How do you get a grip on a surface where greasy side chains sit right beside acids and exposed backbone? That was the problem posed by a site on a glutamine amidotransferase domain-containing protein from Agrococcus, and the binder was a nanobody. The structures and the changes in binding I'll describe were predicted by a computational model, and none was observed in an experiment.

Here is the target: MARSVLFIKHIEYETGGHATTLLSHLPTREAVFETAMPPLDEIAGIVITGGQMSAAEVDRYPSLQATAELALQAIDAEVPVLGICLGHQIIGRALGGVHREGVVDAVGILDIELLEPDPWLGDHVGPLGAMRWNSDVVSLPPGARLLASSATVDNDAFRYGSALGMQFHLEADDRVMRLWDSVASPTLSELRDADAVAEWRAHLATDETLLGVVERGFGAFAEACAARL

And here is the starting nanobody: EVQLVESGGGLVQAGGSLRLSCVASGITSRNLRRAWYRQPPGNERDWVATILGSNPNYADSVKGRFTVSRDNAKNTLYLQMNSLEPEDTATYYCWDSINYIWGQGTLVTVSS

Structure prediction before any mutation:
């Protein structure tokens, strides 16, 4: 049976940024607002990207519940799962974390603290300037290992078995940023009253620690998926 | 409609054992996460144990004394509690994080 990495998206035009690039050598497929997910034996790994809805809006967006159910099945079967922003919150909530709406105003490059190494975040421990764009949070799921925190968010990243959730946008490349700044309302540039795309481009070009985390992290995730092909 | 109903609570002496049950009705999934929480008198609700598929996980305070298990055919989650201590006194709740549903709770009192 042929397997692929499943990208679960919550905005049709969304790209996976660095995740797409670093997994481009593997078979991939997409699910956008889907409730009928592929069977797990056709899945080598799952990437769950961001969106504009609350993770708790499962009545309004049935795909959120389908996503959570598939993520739990994947974790039970030790299939790699990576959740980014909304994906972090979907996985965290499904694992028993408490989702809270509208409790932070995290916009732009903000410091997070990487607390311990992880195969998909690399060996760096300490501060990391990361792209944040969230108002919702999810608490650390029971039994999970906390990987990152910040001044405003206790659970910026966690590990639970074969799943890693991150609240920050490690996937954001220049193309993702330009897309967000062209289609969002308000845009990141409007919220920051500055050129958010240029700020991120400059940060990404000069921060060797961040580049290392991006390349090692998505590279290691890609290897975990490849082992299941 | 999904419902969770706990049972098996009661009064027990320190060192004793109880087995709690949580019967789910409505939507069933053999691979979904099910969990036990407890709320000691005058305190917040604390996580006790989770089972995801066949893989259990426990809070440090109960590890080695409590065992979570499930019977998918009966749609029932169990918590076997051994070597009970007065600090285990609480109302115990079953939790389904996918459907966001709590049971009504079952009171466990451990006397010294």
């Amino acid at each position: 049976m042929a397997r692929s990495v499943l990208f679960i998206k919550h905005i049709e035009y969304e790209t996976g940024g660095h995740a797409t690039t670093l997994l481009s050598h593997l078979p991939t497929r997409e699910a956008v607002f889907e409730t009928a997910m592929p069977p797990l034996d056709e899945i080598a790994g799952i990437v769950i990207t961001g969106g504009q809805m609350s993770a708790a809006e499962v009545d309004r967006y049935p795909s959120l519940q389908a996503t959570a159910e598939l993520a739990l099945q994947a974790i039970d079967a030790e299939v790699p799962v990576l959740g980014i922003c909304l994906g972090h919150q979907i996985i965290g909530r499904a694992l028993g974390g408490v989702h809270r709406e509208g409790v932070v105003d995290a916009v732009g490059i903000l410091d997070i603290e990487l607390l311990e190494p992880d195969p998909w975040l690399g060996d760096h421990v300490g501060p990391l300037g990361a792209m944040r764009w969230n108002s919702d949070v999810v608490s650390l799921p029971p039994g999970a290992r906390l990987l990152a925190s910040s001044a405003t968010v206790d659970n910026d990243a966690f590990r639970y078995g074969s799943a890693l959730g991150m609240q920050f946008h490690l996937e954001a490349d220049d193309r993702v940023m330009r897309l967000w700044d062209s289609v969002a309302s308000p845009t990141l540039s409007e919220l920051r009253d500055a050129d958010a795309v240029a700020e991120w481009r400059a940060h990404l070009a000069t921060d060797e620690t961040l580049l290392g985390v991006v390349e090692r992290g998505f590279g290691a995730f890609a290897e975990a998926c490849a082992a299941r092909l | 409609e999904v419902q969770l109903v706990e049972s098996g609570g009661g009064l027990v002496q320190a060192g004793g054992s109880l087995r709690l049950s949580c019967v789910a009705s409505g939507i069933t999934s053999r691979n979904l996460r099910r969990a036990w929480y407890r709320q000691p008198p005058g305190n917040e609700r604390d996580w006790v144990a989770t089972i995801l598929g066949s893989n259990p996980n426990y809070a440090d305070s109960v590890k080695g004394r409590f065992t979570v298990s499930r019977d998918n055919a009966k749609n029932t989650l169990y918590l076997q509690m051994n070597s009970l201590e007065p600090e285990d006194t609480a109302t115990y709740y079953c939790w389904d994080s996918i459907n966001y549903i709590w049971g009504q709770g079952t009171l466990v009192t451990v006397s010294s």

I'll number each chain sequentially, without an antibody scheme. On the target, one helix presented Leu72 and Ile75 among Gln65, Glu69 and Asp76. Nearby lay the end of another helix, Arg93 to Leu95, along with Tyr160 and a loop bearing Pro142 and Gly143. The nanobody's CDRs covered the helices, while its framework Trp47 rested on that loop. Each trial was compared with the best design so far, which I'll call the reference.

We begin in CDR3 with I98V. Ile98 lay against the target's Gln65, Ala68, Glu69 and Leu72. The predicted effect was negative. No reliable pose emerged, so I can only suggest that valine, one carbon smaller, covered the helix less well.

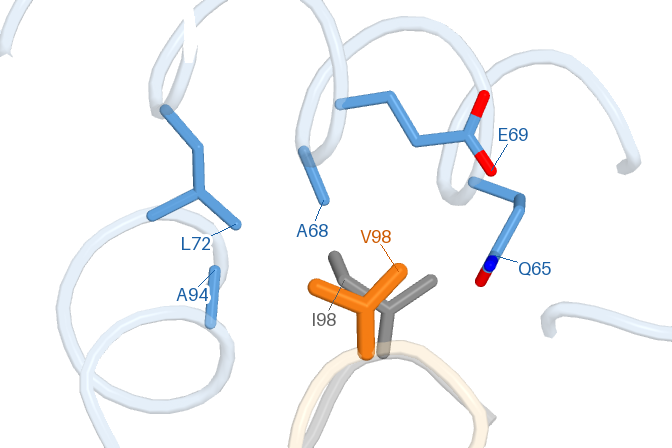
I98V is shown with the old side chain gray, the new one orange, and target Gln65, Ala68, Glu69 and Leu72 blue. These views use one predicted model apiece and draw its polar contacts as dashes; only those that persist from model to model count as bonds in the text.

Trial 2, I98L, replaced the same isoleucine, on the same stretch of helix, with its isomer. Predicted affinity was higher, and this became the reference. Leu98 kept those neighbors and added a hydrogen bond from its backbone to target Gln65. Elsewhere, binder Trp95 met target Gly96, while binder Tyr100 left target Arg93. Moving the branch point outward probably let the loop settle more comfortably.

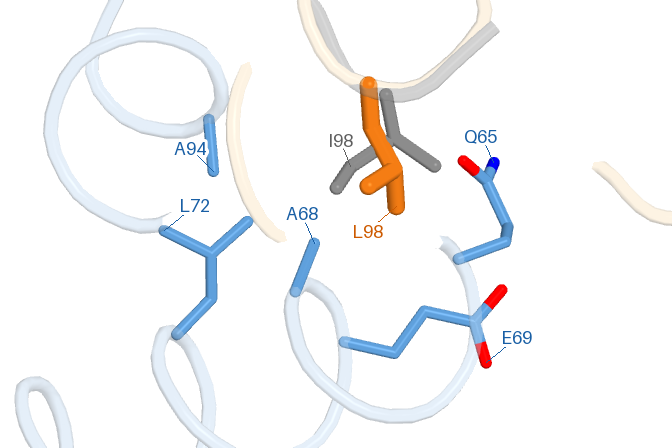
I98L is shown with target Gln65, Ala68, Glu69 and Leu72.

Next, L98Y put an aromatic ring in place of that leucine, which touched the target from Gln65 to Leu72. This was expected to reduce affinity sharply. The variant could not be placed with confidence; perhaps the ring was too large to lie against the helix.

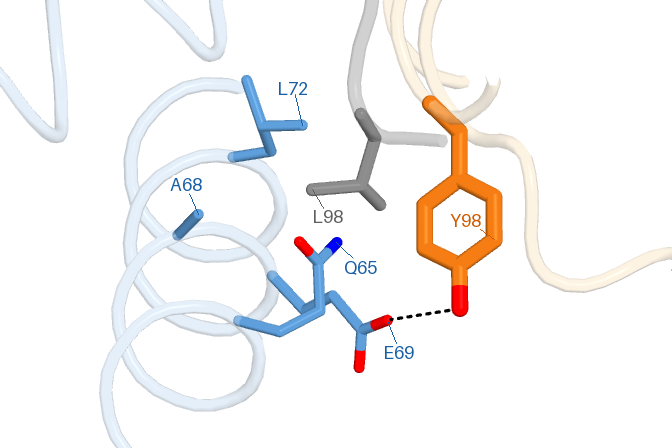
L98Y appears beside target Gln65, Ala68, Glu69 and Leu72.

Trial 4 took us to CDR2 with L52P, where Leu52 leaned on the target's Leu72 and Ile75. Predicted affinity was far lower. There was no trustworthy pose to inspect, but proline has less reach and constrains the backbone, and either could have disturbed this nonpolar contact.

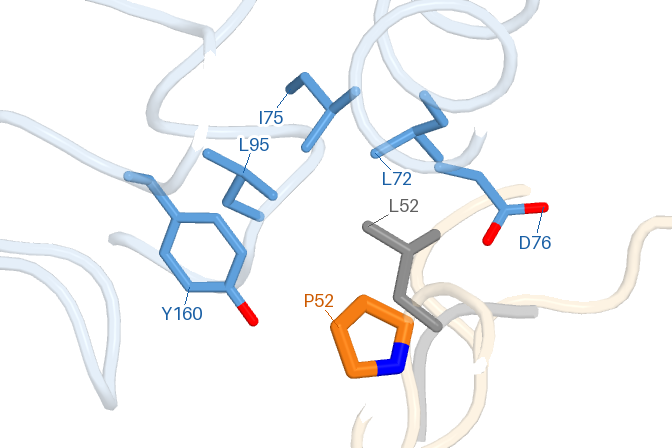
L52P is laid onto the earlier design's pose, near target Leu72, Ile75 and Asp76.

With L98H, we returned to the leucine lying along target Gln65, Ala68, Glu69 and Leu72. The predicted effect was strongly negative. Histidine's contacts remained uncertain, though a flat, polar ring was plausibly a poor partner for the alanine and leucine beneath it.

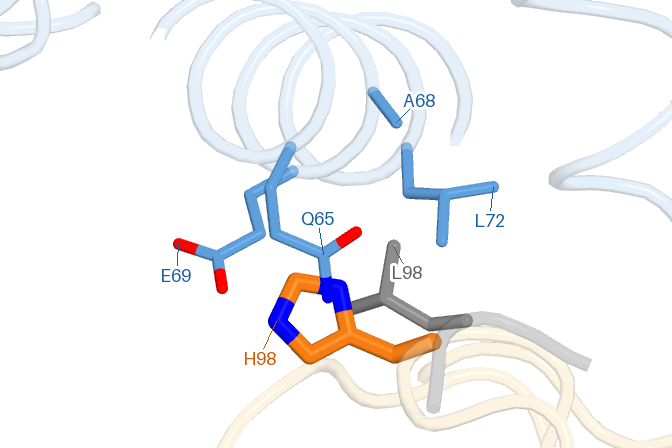
L98H is overlaid on the earlier design's pose, with target Gln65, Ala68, Glu69 and Leu72.

Next door, S97L removed a serine that hydrogen-bonded to the backbone of target Ala94. Predicted affinity was about the same, so the reference stayed. Leu97 reached target Leu72, and CDR2 gained contacts with target Asp76 and Leu95. However, binder Leu32 lost its hold on target Leu72 and Gln73, and binder Arg33 lost its hydrogen bond to target Leu95. The gains and losses seem to have cancelled.

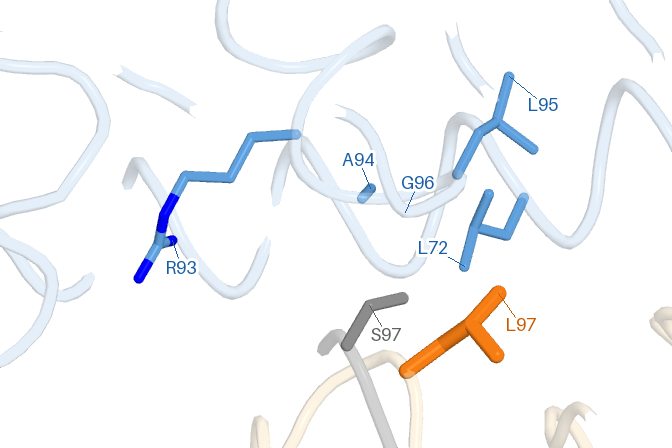
S97L is shown among target Leu72, Arg93, Ala94 and Leu95.

Trial 7 was R34L, in CDR1, at an arginine with no lasting contact with the target. The substitution was expected to enhance affinity, and it joined I98L in the reference. Leu34 made no steady contact either, so the contacts don't explain this result. An indirect effect on the nanobody's own shape is one possibility.

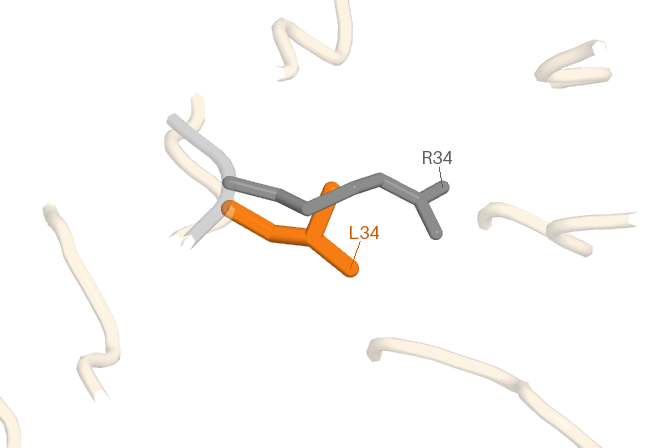
R34L is shown with no target residue close enough to draw.

Then came L52W, exchanging the leucine on target Leu72 and Ile75 for the largest side chain. Here the predicted effect was strongly negative, and no dependable pose was found. Tryptophan is hydrophobic too, so I would infer that size and shape mattered at this position.

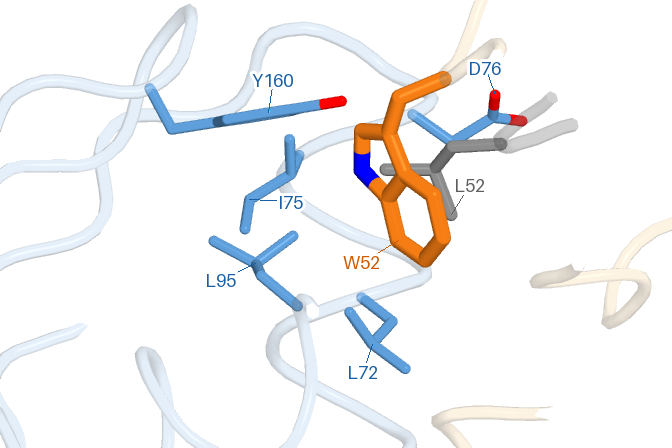
L52W appears with target Leu72, Ile75, Asp76 and Tyr160.

In trial 9, R33Q changed the CDR1 arginine that rested on target Leu95 and hydrogen-bonded to its backbone. The predicted effect was essentially neutral, and the substitution was not kept. Gln33 preserved both interactions, although binder Trp95 lost touch with target Gly96. Apparently the positive charge was dispensable.

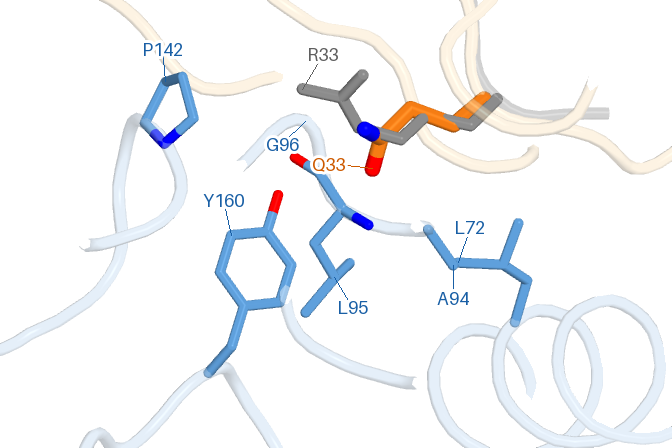
R33Q is shown near target Leu72, Leu95 and Gly96.

Trial 10 repeated L98H, now with Leu34 present, again replacing the leucine that spanned target Gln65 to Leu72. Predicted affinity was much lower. Once more the binding arrangement was unresolved, and the change at binder position 34 had evidently done nothing to accommodate the ring.

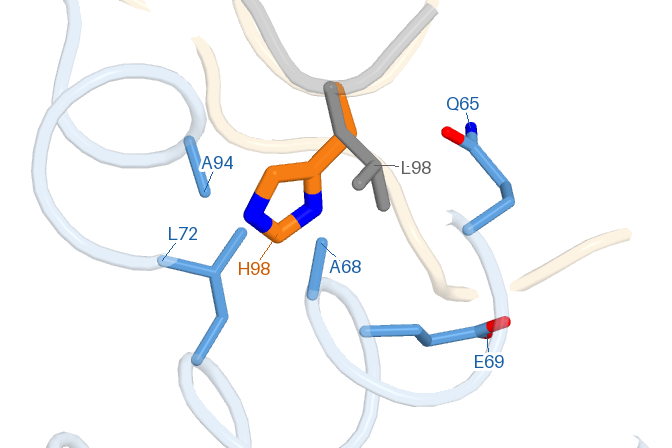
L98H is superimposed on the earlier design's pose, beside target Gln65, Ala68, Glu69, Leu72 and Ala94.

Now consider R33L, which put a hydrocarbon side chain where arginine touched target Leu95 and bonded to its backbone. The predicted effect was positive, and the reference now carried I98L+R34L+R33L. Leu33 gave up the hydrogen bond but nestled against both Leu72 and Leu95 of the target. Binder Leu52 also reached target Asp76, while binder Leu98 stopped packing against target Gln65. Bridging two target leucines was probably worth more than a hydrogen bond for which water could compete.

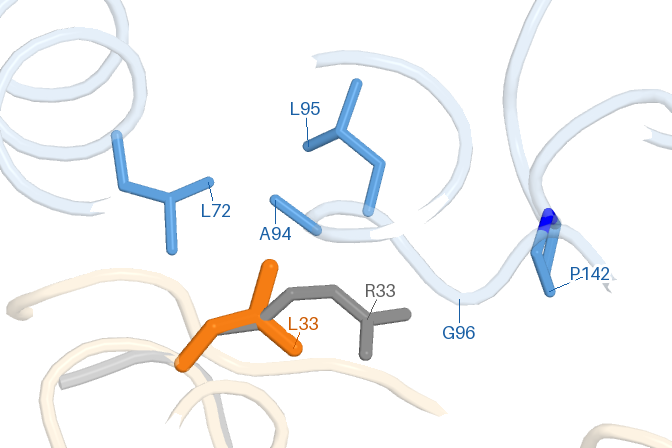
R33L is shown with target Leu72, Ala94 and Leu95.

Trial 12, S29K, changed a CDR1 serine that only grazed target Glu69. Affinity was expected to stay roughly unchanged, and the reference stood. Lysine hardly reached the glutamate either, which suggests that the opposite charges never formed a useful salt bridge.

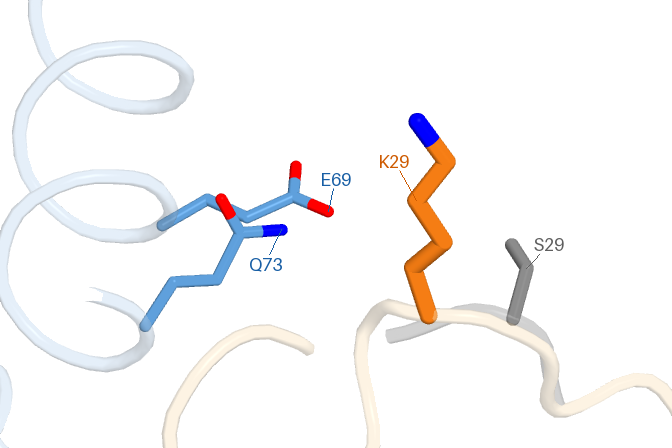
S29K appears near target Glu69 and Gln73.

In CDR2, T50E replaced a threonine that just brushed target Tyr160. This was expected to reduce affinity greatly. Glu50 did form a hydrogen bond to that tyrosine, but binder Trp47 lost contact with target Gly143. Stripping water from a carboxylate may have cost more than the new bond returned.

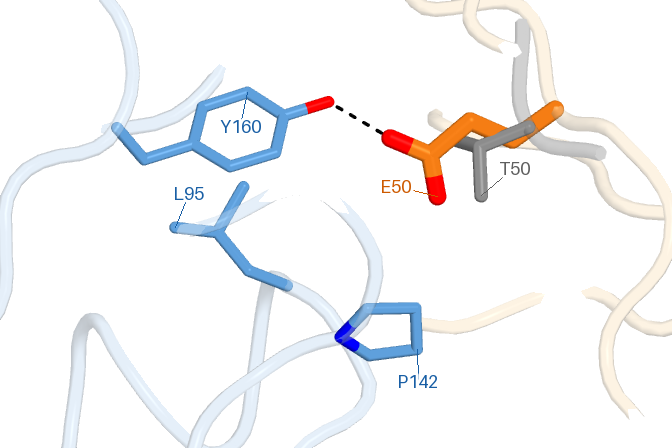
T50E is shown with target Leu95, Pro142 and Tyr160.

Trial 14 was L52Y, at the leucine that by now touched target Leu72, Ile75 and Asp76. Predicted affinity came out far lower, with no convincing pose. As with tryptophan, the ring may have been too bulky for a place that suited leucine.

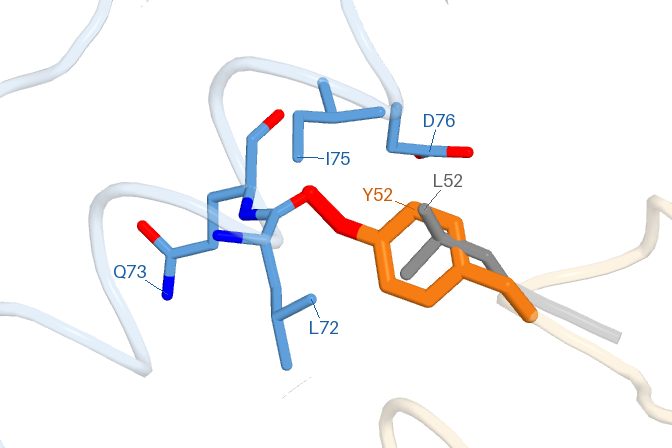
L52Y appears beside target Leu72, Gln73, Ile75 and Asp76.

The best design overall was therefore R33L+R34L+I98L, with a confidently modelled interface and a predicted affinity far higher than that of the starting nanobody.

Here is its sequence: EVQLVESGGGLVQAGGSLRLSCVASGITSRNLLLAWYRQPPGNERDWVATILGSNPNYADSVKGRFTVSRDNAKNTLYLQMNSLEPEDTATYYCWDSLNYIWGQGTLVTVSS

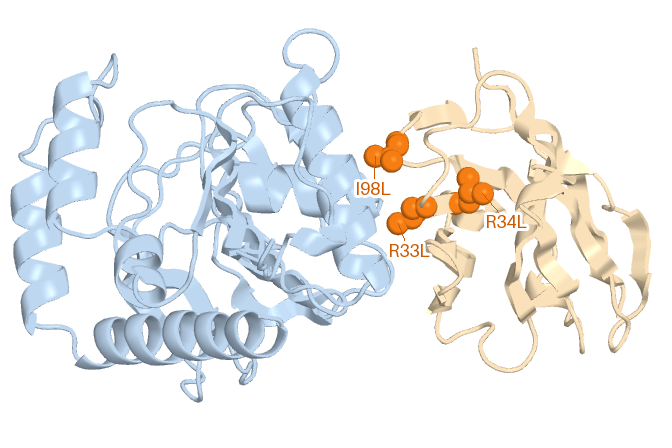
The whole final complex is shown with the target pale blue, the binder pale orange, and the side chains of R33L+R34L+I98L as orange spheres.

So what did this target want? The predictions favored aliphatic side chains gathered around its Leu72, supplied by binder leucines 32, 33, 52 and 98. Leucine was the best residue tried at 33, 52 and 98, and it was also preferred to arginine at 34, without steady contact there.

Polar contacts surrounded that center in the final model. Binder Asn55 bonded to target Asp76, binder Asn57 and Ser97 to the target backbone at Gly143 and Ala94, and the backbone of binder Leu98 to target Gln65. The binder's Trp47, Trp95 and Tyr100 added packing, though neither they, the asparagines nor Leu32 were ever substituted.

The predictions argued against rings at binder positions 52 and 98, valine at 98, and glutamate at 50, and they offered no reward for lysine at 29 or leucine at 97. Above all, they favored covering the target's nonpolar patch with side chains of the right shape, even at the price of a hydrogen bond.